The target is an IraD/Gp25-like domain-containing protein.

Target sequence: MEQNAALGVDLNRVTGELIFGWEHVEQCIGDFLTTFFGERIMREWYGSVVPKLMGENLTTDTIVTFFAAVTSAIEQWEPRYKVTKITPISVSRSGEFHVRIEGDYRPLALIGNFTSGSPKHLTISGAAGRGLVLI

Starting minibinder: HLSPGERARLREREMNLTRARRYRILIELIETFEAMGLGYPALSAKKRAYQRDLRATEALIRQN

Here is the predicted structure of the unmutated complex.
Amino acid sequence: MEQNAALGVDLNRVTGELIFGWEHVEQCIGDFLTTFFGERIMREWYGSVVPKLMGENLTTDTIVTFFAAVTSAIEQWEPRYKVTKITPISVSRSGEFHVRIEGDYRPLALIGNFTSGSPKHLTISGAAGRGLVLI
Amino acid sequence: HLSPGERARLREREMNLTRARRYRILIELIETFEAMGLGYPALSAKKRAYQRDLRATEALIRQN
């Protein structure tokens, strides 16, 4: 059957309630971003600090490197979501950033059907020393 | 029905289409930073590398 199993089902990490479809995709993306890539980006920021490069230019290079890894990871691990655009919302001198990801949600991708469902977006926020938040 | 060789060719084509899409996304992100006045020589070098890789990937797609 193509019902709930085809759309992906899990429990909400916070509430314990069943989640389906796009909400499940959001949780899955949030999980691997906060666990694997958040720690990696924090180490790269700490390990590559050069005083003359602490401005927004260092931050944007780090952000591009991070989102290159993010798009690769989503393509590898989350077949239901195909990223189409990445747009910076804000970047501060303290290394805080807010970046919007836009993409195509393909609700039946887990069973091999890559027909587009709807456009979906995510906002990823981060800062040196504070990790990542998926909104 | 597809032969093993046909399946491998289709997989390679899909991989290259995916790579090209990701390169375009990253180039556009860099161009957005440049438009915001946040450009930087290392960022420009990164854009040029993605553009080079995109051109190579597009050539592979055209061959198949």

Every structure here is computed, and every gain, loss or tie is an estimate rather than a measurement.

## Candidate 1

We begin with L38M+K46V, a large predicted loss. In the starting binder, our working design, loop residue L38 rests against target E56 and T60. On the second helix, K46 forms a salt bridge with target D61, touches V64 and hydrogen-bonds to T65. Valine cannot make those polar bonds, which may matter, but the candidate has no reliable placement to inspect.

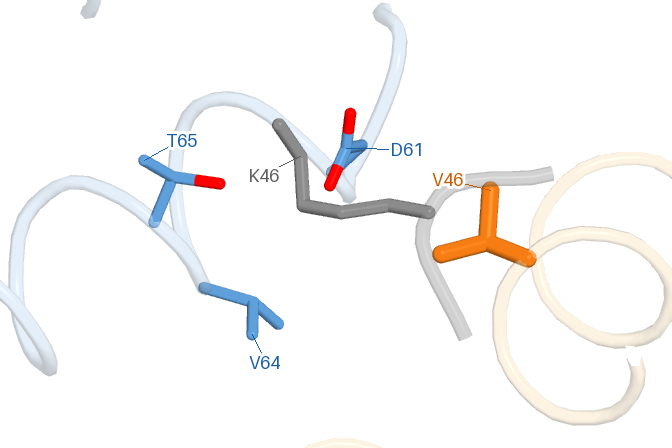
K46V near target D61, V64 and T65, with the old side chain gray, the new one orange and target residues blue. Throughout, dashed lines are the polar contacts of just the one model drawn; some don't hold up in repeat predictions, and the text doesn't count them.

## Candidate 2

R21Y+L29F+A42H+K46E is far inferior by the score, with no trustworthy binding geometry. Tyrosine gives up R21's salt bridge to target E75, and glutamate could repel target D61. Larger rings also replace L29, against target V64, I86 and P88, and A42, which just grazes D61. Any of these could contribute.

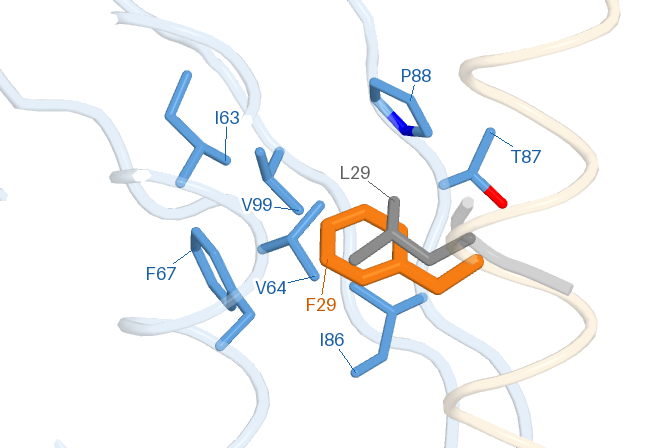
L29F near target V64, F67, I86 and P88.

## Candidate 3

With I30Q+F33M+L38F+A42S we get a large predicted loss and an uncertain complex. On the first helix, I30 touches target V64, while F33 spreads across T60, I63, V64, P88 and V91. Reshaping this mostly hydrophobic contact and adding a polar glutamine may loosen the fit.

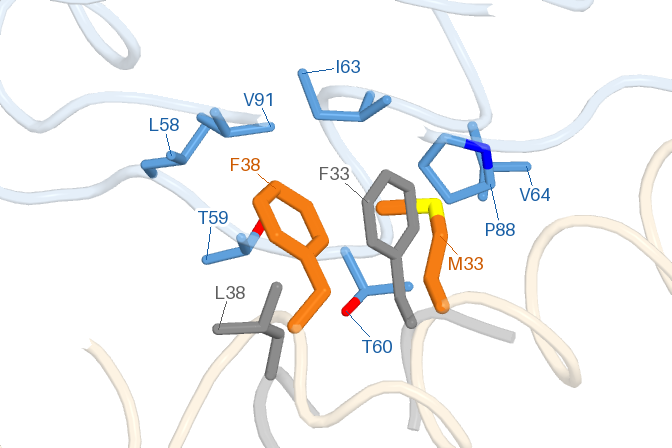
F33M+L38F near target T60, I63, V64 and V91.

## Candidate 4

R22L+I25F also brings a large predicted loss. The binder's R22 leans on target T71, and I25 lies along the strand from V83 to I86. Phenylalanine may be too bulky there, though the model cannot place this binder convincingly.

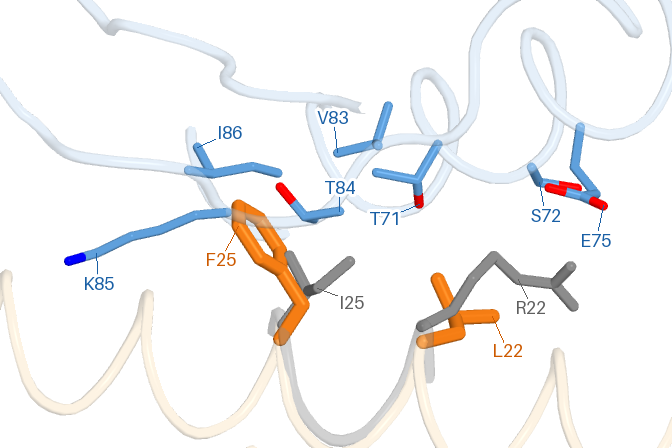
R22L+I25F overlaid on the working design's pose, near target T71 and V83 to I86.

## Candidate 5

By the score, I25M+K46H is far inferior, and its position is unresolved. Flexible methionine may fit the target strand less snugly than branched isoleucine. Histidine, shorter than lysine and mostly neutral, may miss target D61 and T65.

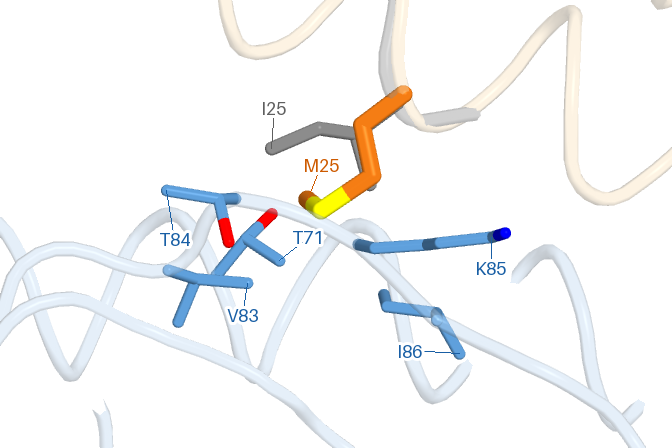
I25M overlaid on the working design's pose, near target T71 and V83 to I86.

## Candidate 6

R22K+F33Y produces a large predicted loss, without a dependable complex. Lysine preserves the charge beside target T71, while tyrosine adds a hydroxyl where F33 meets target I63, V64 and V91. Burying that polar group could be costly.

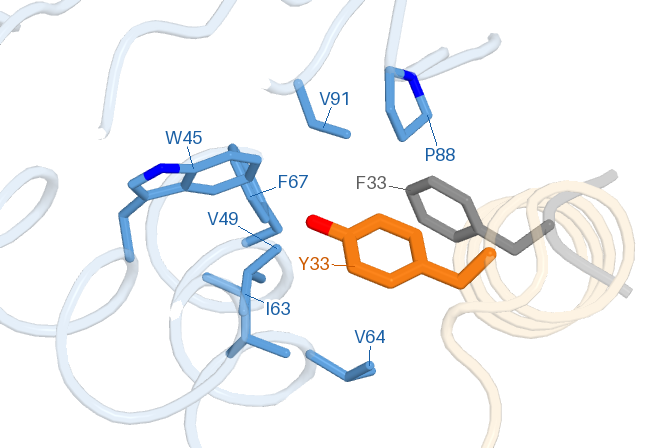
F33Y near target I63, V64, P88 and V91.

## Candidate 7

L26V+T32S is roughly level by the score. The smaller side chains keep their partners, V26 touching target A68 and S32 touching target P88, so both positions seem to tolerate trimming. Elsewhere, the binder's R21 loses its hydrogen bond to the target V83 backbone, and K46 leaves target V64. We keep the starting binder.

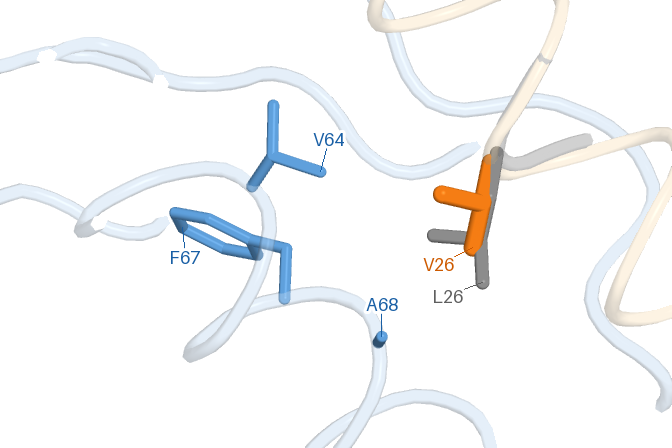
L26V near target V64, F67 and A68.

## Candidate 8

For F33Q+L38Q, the predicted loss is large and no credible arrangement emerges. Both replacements put polar amides where hydrophobic side chains flanked target T60, plausibly weakening the cover over neighboring I63 and V64.

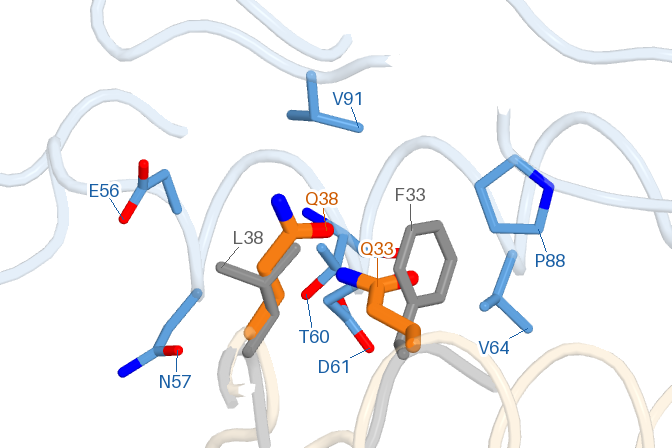
F33Q+L38Q overlaid on the working design's pose, near target E56, T60, V64 and P88.

## Candidate 9

I30T+K46L comes out far inferior by the score. Both original residues touch target V64. Threonine offers it less hydrophobic surface, and leucine cannot bond to target D61 or T65. With the placement uncertain, these remain possible explanations.

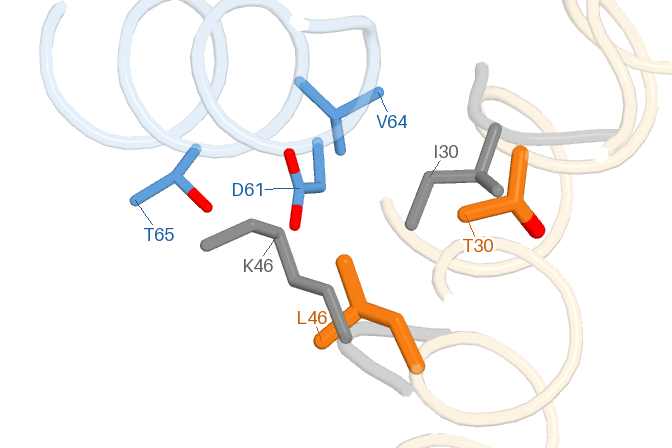
I30T+K46L near target D61, V64 and T65.

## Candidate 10

Next comes R22Y+L43I, a large predicted loss with no settled complex. Tyrosine brings a broad ring toward target T71. Isoleucine shifts the branch of second-helix L43, which touches target T60 and V64. Either could disturb the fit.

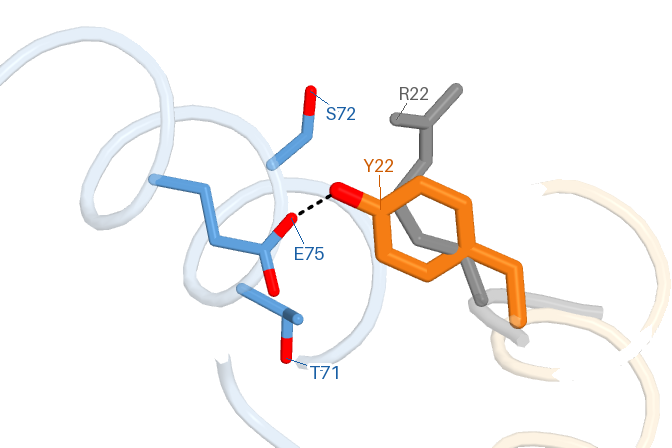
R22Y near target T71, S72 and E75.

## Candidate 11

E28D+A42F is far inferior by the score and cannot be positioned reliably. Aspartate may be too short for E28's salt bridge to target K85, and phenylalanine may crowd the spot where alanine only brushes target D61.

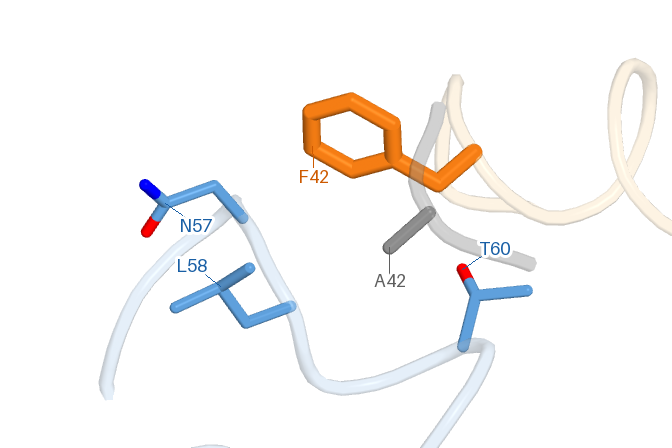
A42F near target N57, L58 and T60.

## Candidate 12

F33Y+M36Q+L38I+L43F yields a large predicted loss, again without a credible geometry. The first two replacements add polarity at positions touching target P88, and the others reshape side chains against target T60. We cannot separate their effects.

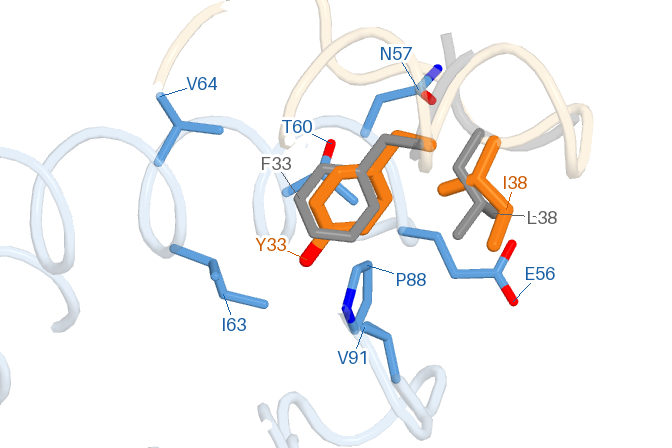
F33Y+L38I overlaid on the working design's pose, near target E56, T60, V64 and P88.

## Candidate 13

From L43D+K46N we get a large predicted loss and an unresolved interface. Aspartate puts a negative charge where leucine covered target V64, close to acidic D61, while asparagine removes the nearby positive charge. That combination probably suits this target helix poorly.

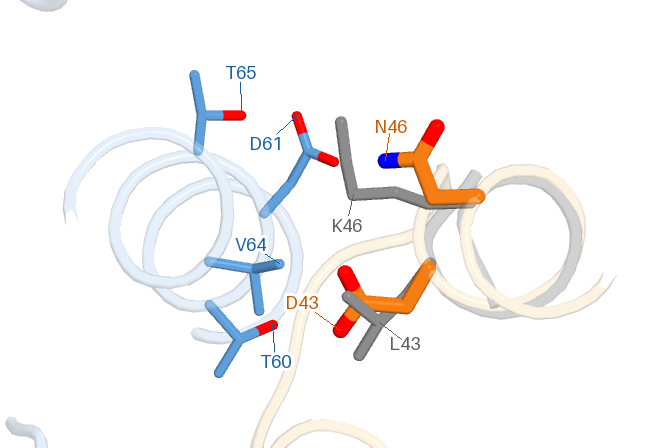
L43D+K46N overlaid on the working design's pose, near target T60, D61, V64 and T65.

## Candidate 14

T32E+N64Q gives a predicted gain. Glutamate touches target P88, as threonine did, and the binder's terminal residue 64 has no lasting target contact in either form. The contacts do not explain the gain, although glutamate generally favors helices more than threonine does. This becomes the working design.

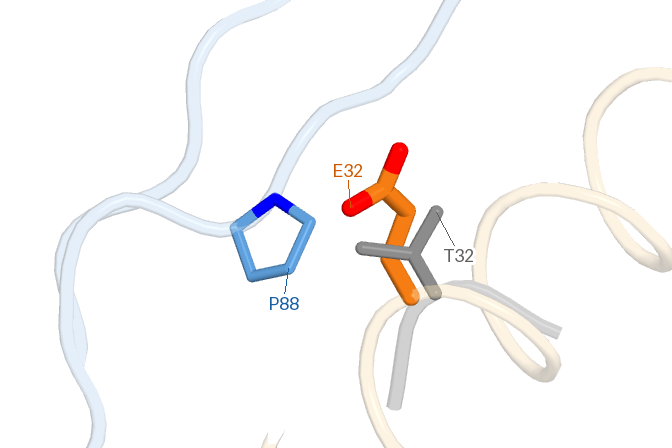
T32E beside target P88.

## Candidate 15

L29M+A35E is inferior to the new working design by the score. Methionine keeps target V64 and I86, gives up P88 and reaches F67 and V99. Binder position 35 stays clear of the target. Reaching new hydrophobic partners evidently does not guarantee a gain, but we cannot tell which replacement is responsible, and neither is kept.

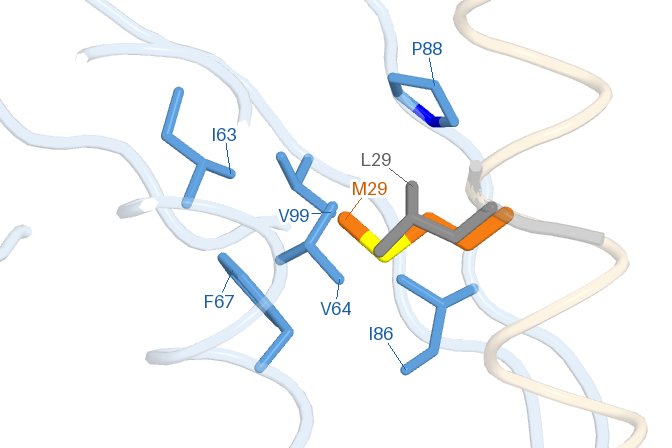
L29M near target V64, F67, I86, P88 and V99.

## Candidate 16

R22H+E34M is superior by the score. Histidine retains target T71 and also touches E75, perhaps seating the first helix better, while binder position 34 makes no persistent contact. In the loop, Y40 picks up target E56, and L38 loses a backbone hydrogen bond to target T60. Neither replacement is tested alone, and both enter the working design.

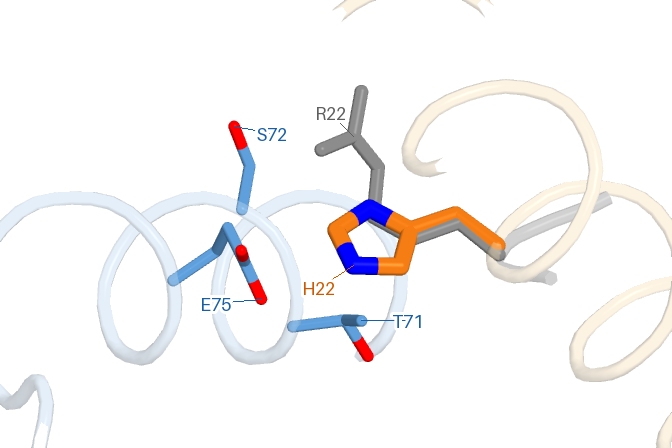
R22H near target T71, S72 and E75.

## Candidate 17

Y23D+L29M+F33L+Y40N delivers a predicted gain. D23, like the tyrosine before it, stays off the target. M29 keeps target V64 and I86 and trades P88 for F67. The smaller L33 retains target T60 and P88 but releases I63, V64 and V91. N40 exchanges tyrosine's contacts with target E56 and N57 for a hydrogen bond to T60.

Nearby, the binder's L38 regains its backbone bond to target T60, and A42 and L43 settle against target D61, although K46 loses its salt bridge. A better-seated loop and second helix may explain the gain. L29M has now appeared in both a loss and a gain, so its own contribution stays open. All four replacements are carried forward.

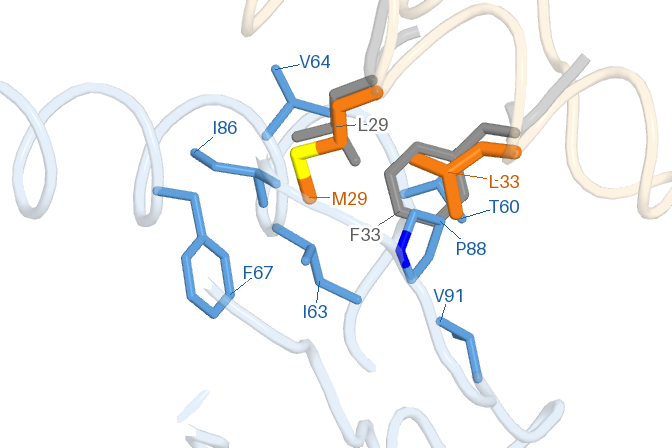
L29M+F33L near target T60, V64, F67, I86 and P88.

## The resulting design

The best design overall is candidate 17, which has a confidently predicted interface and is far superior to the start by the score. It carries R22H+Y23D+L29M+T32E+F33L+E34M+Y40N+N64Q.

Final sequence: HLSPGERARLREREMNLTRARHDRILIEMIEELMAMGLGNPALSAKKRAYQRDLRATEALIRQQ

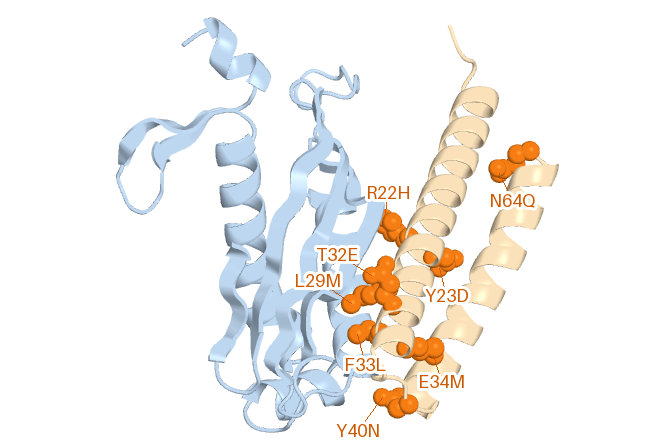
The final complex, with the target pale blue, the binder pale orange and side chains that differ from the start as orange spheres.

## What this target wants

The predictions favor a hydrophobic face on the binder's first helix, spanning the target's helix and adjoining strand. That means I25 along target V83 to I86, leucine or methionine at 29 and isoleucine at 30 against target V64, and leucine or phenylalanine at 33, with M36, against target P88. The binder's L38 and L43 extend this cover around target T60.

At the edges, the favored designs pair binder R21 with target E75 and binder E28 with target K85. They keep K46 hydrogen-bonded to target T65, while its salt bridge appears dispensable. The best also places H22 against target T71 and E75, and N40 within hydrogen-bonding reach of target T60. Binder positions 26 and 32 tolerate smaller side chains, and 32 also accepts glutamate.

The predictions discourage polar groups at binder positions 30, 33, 38 and 43, bulky rings at 25, 29 and 42, and replacing K46. Each of these appears only alongside other replacements, so treat them as cautions rather than isolated effects.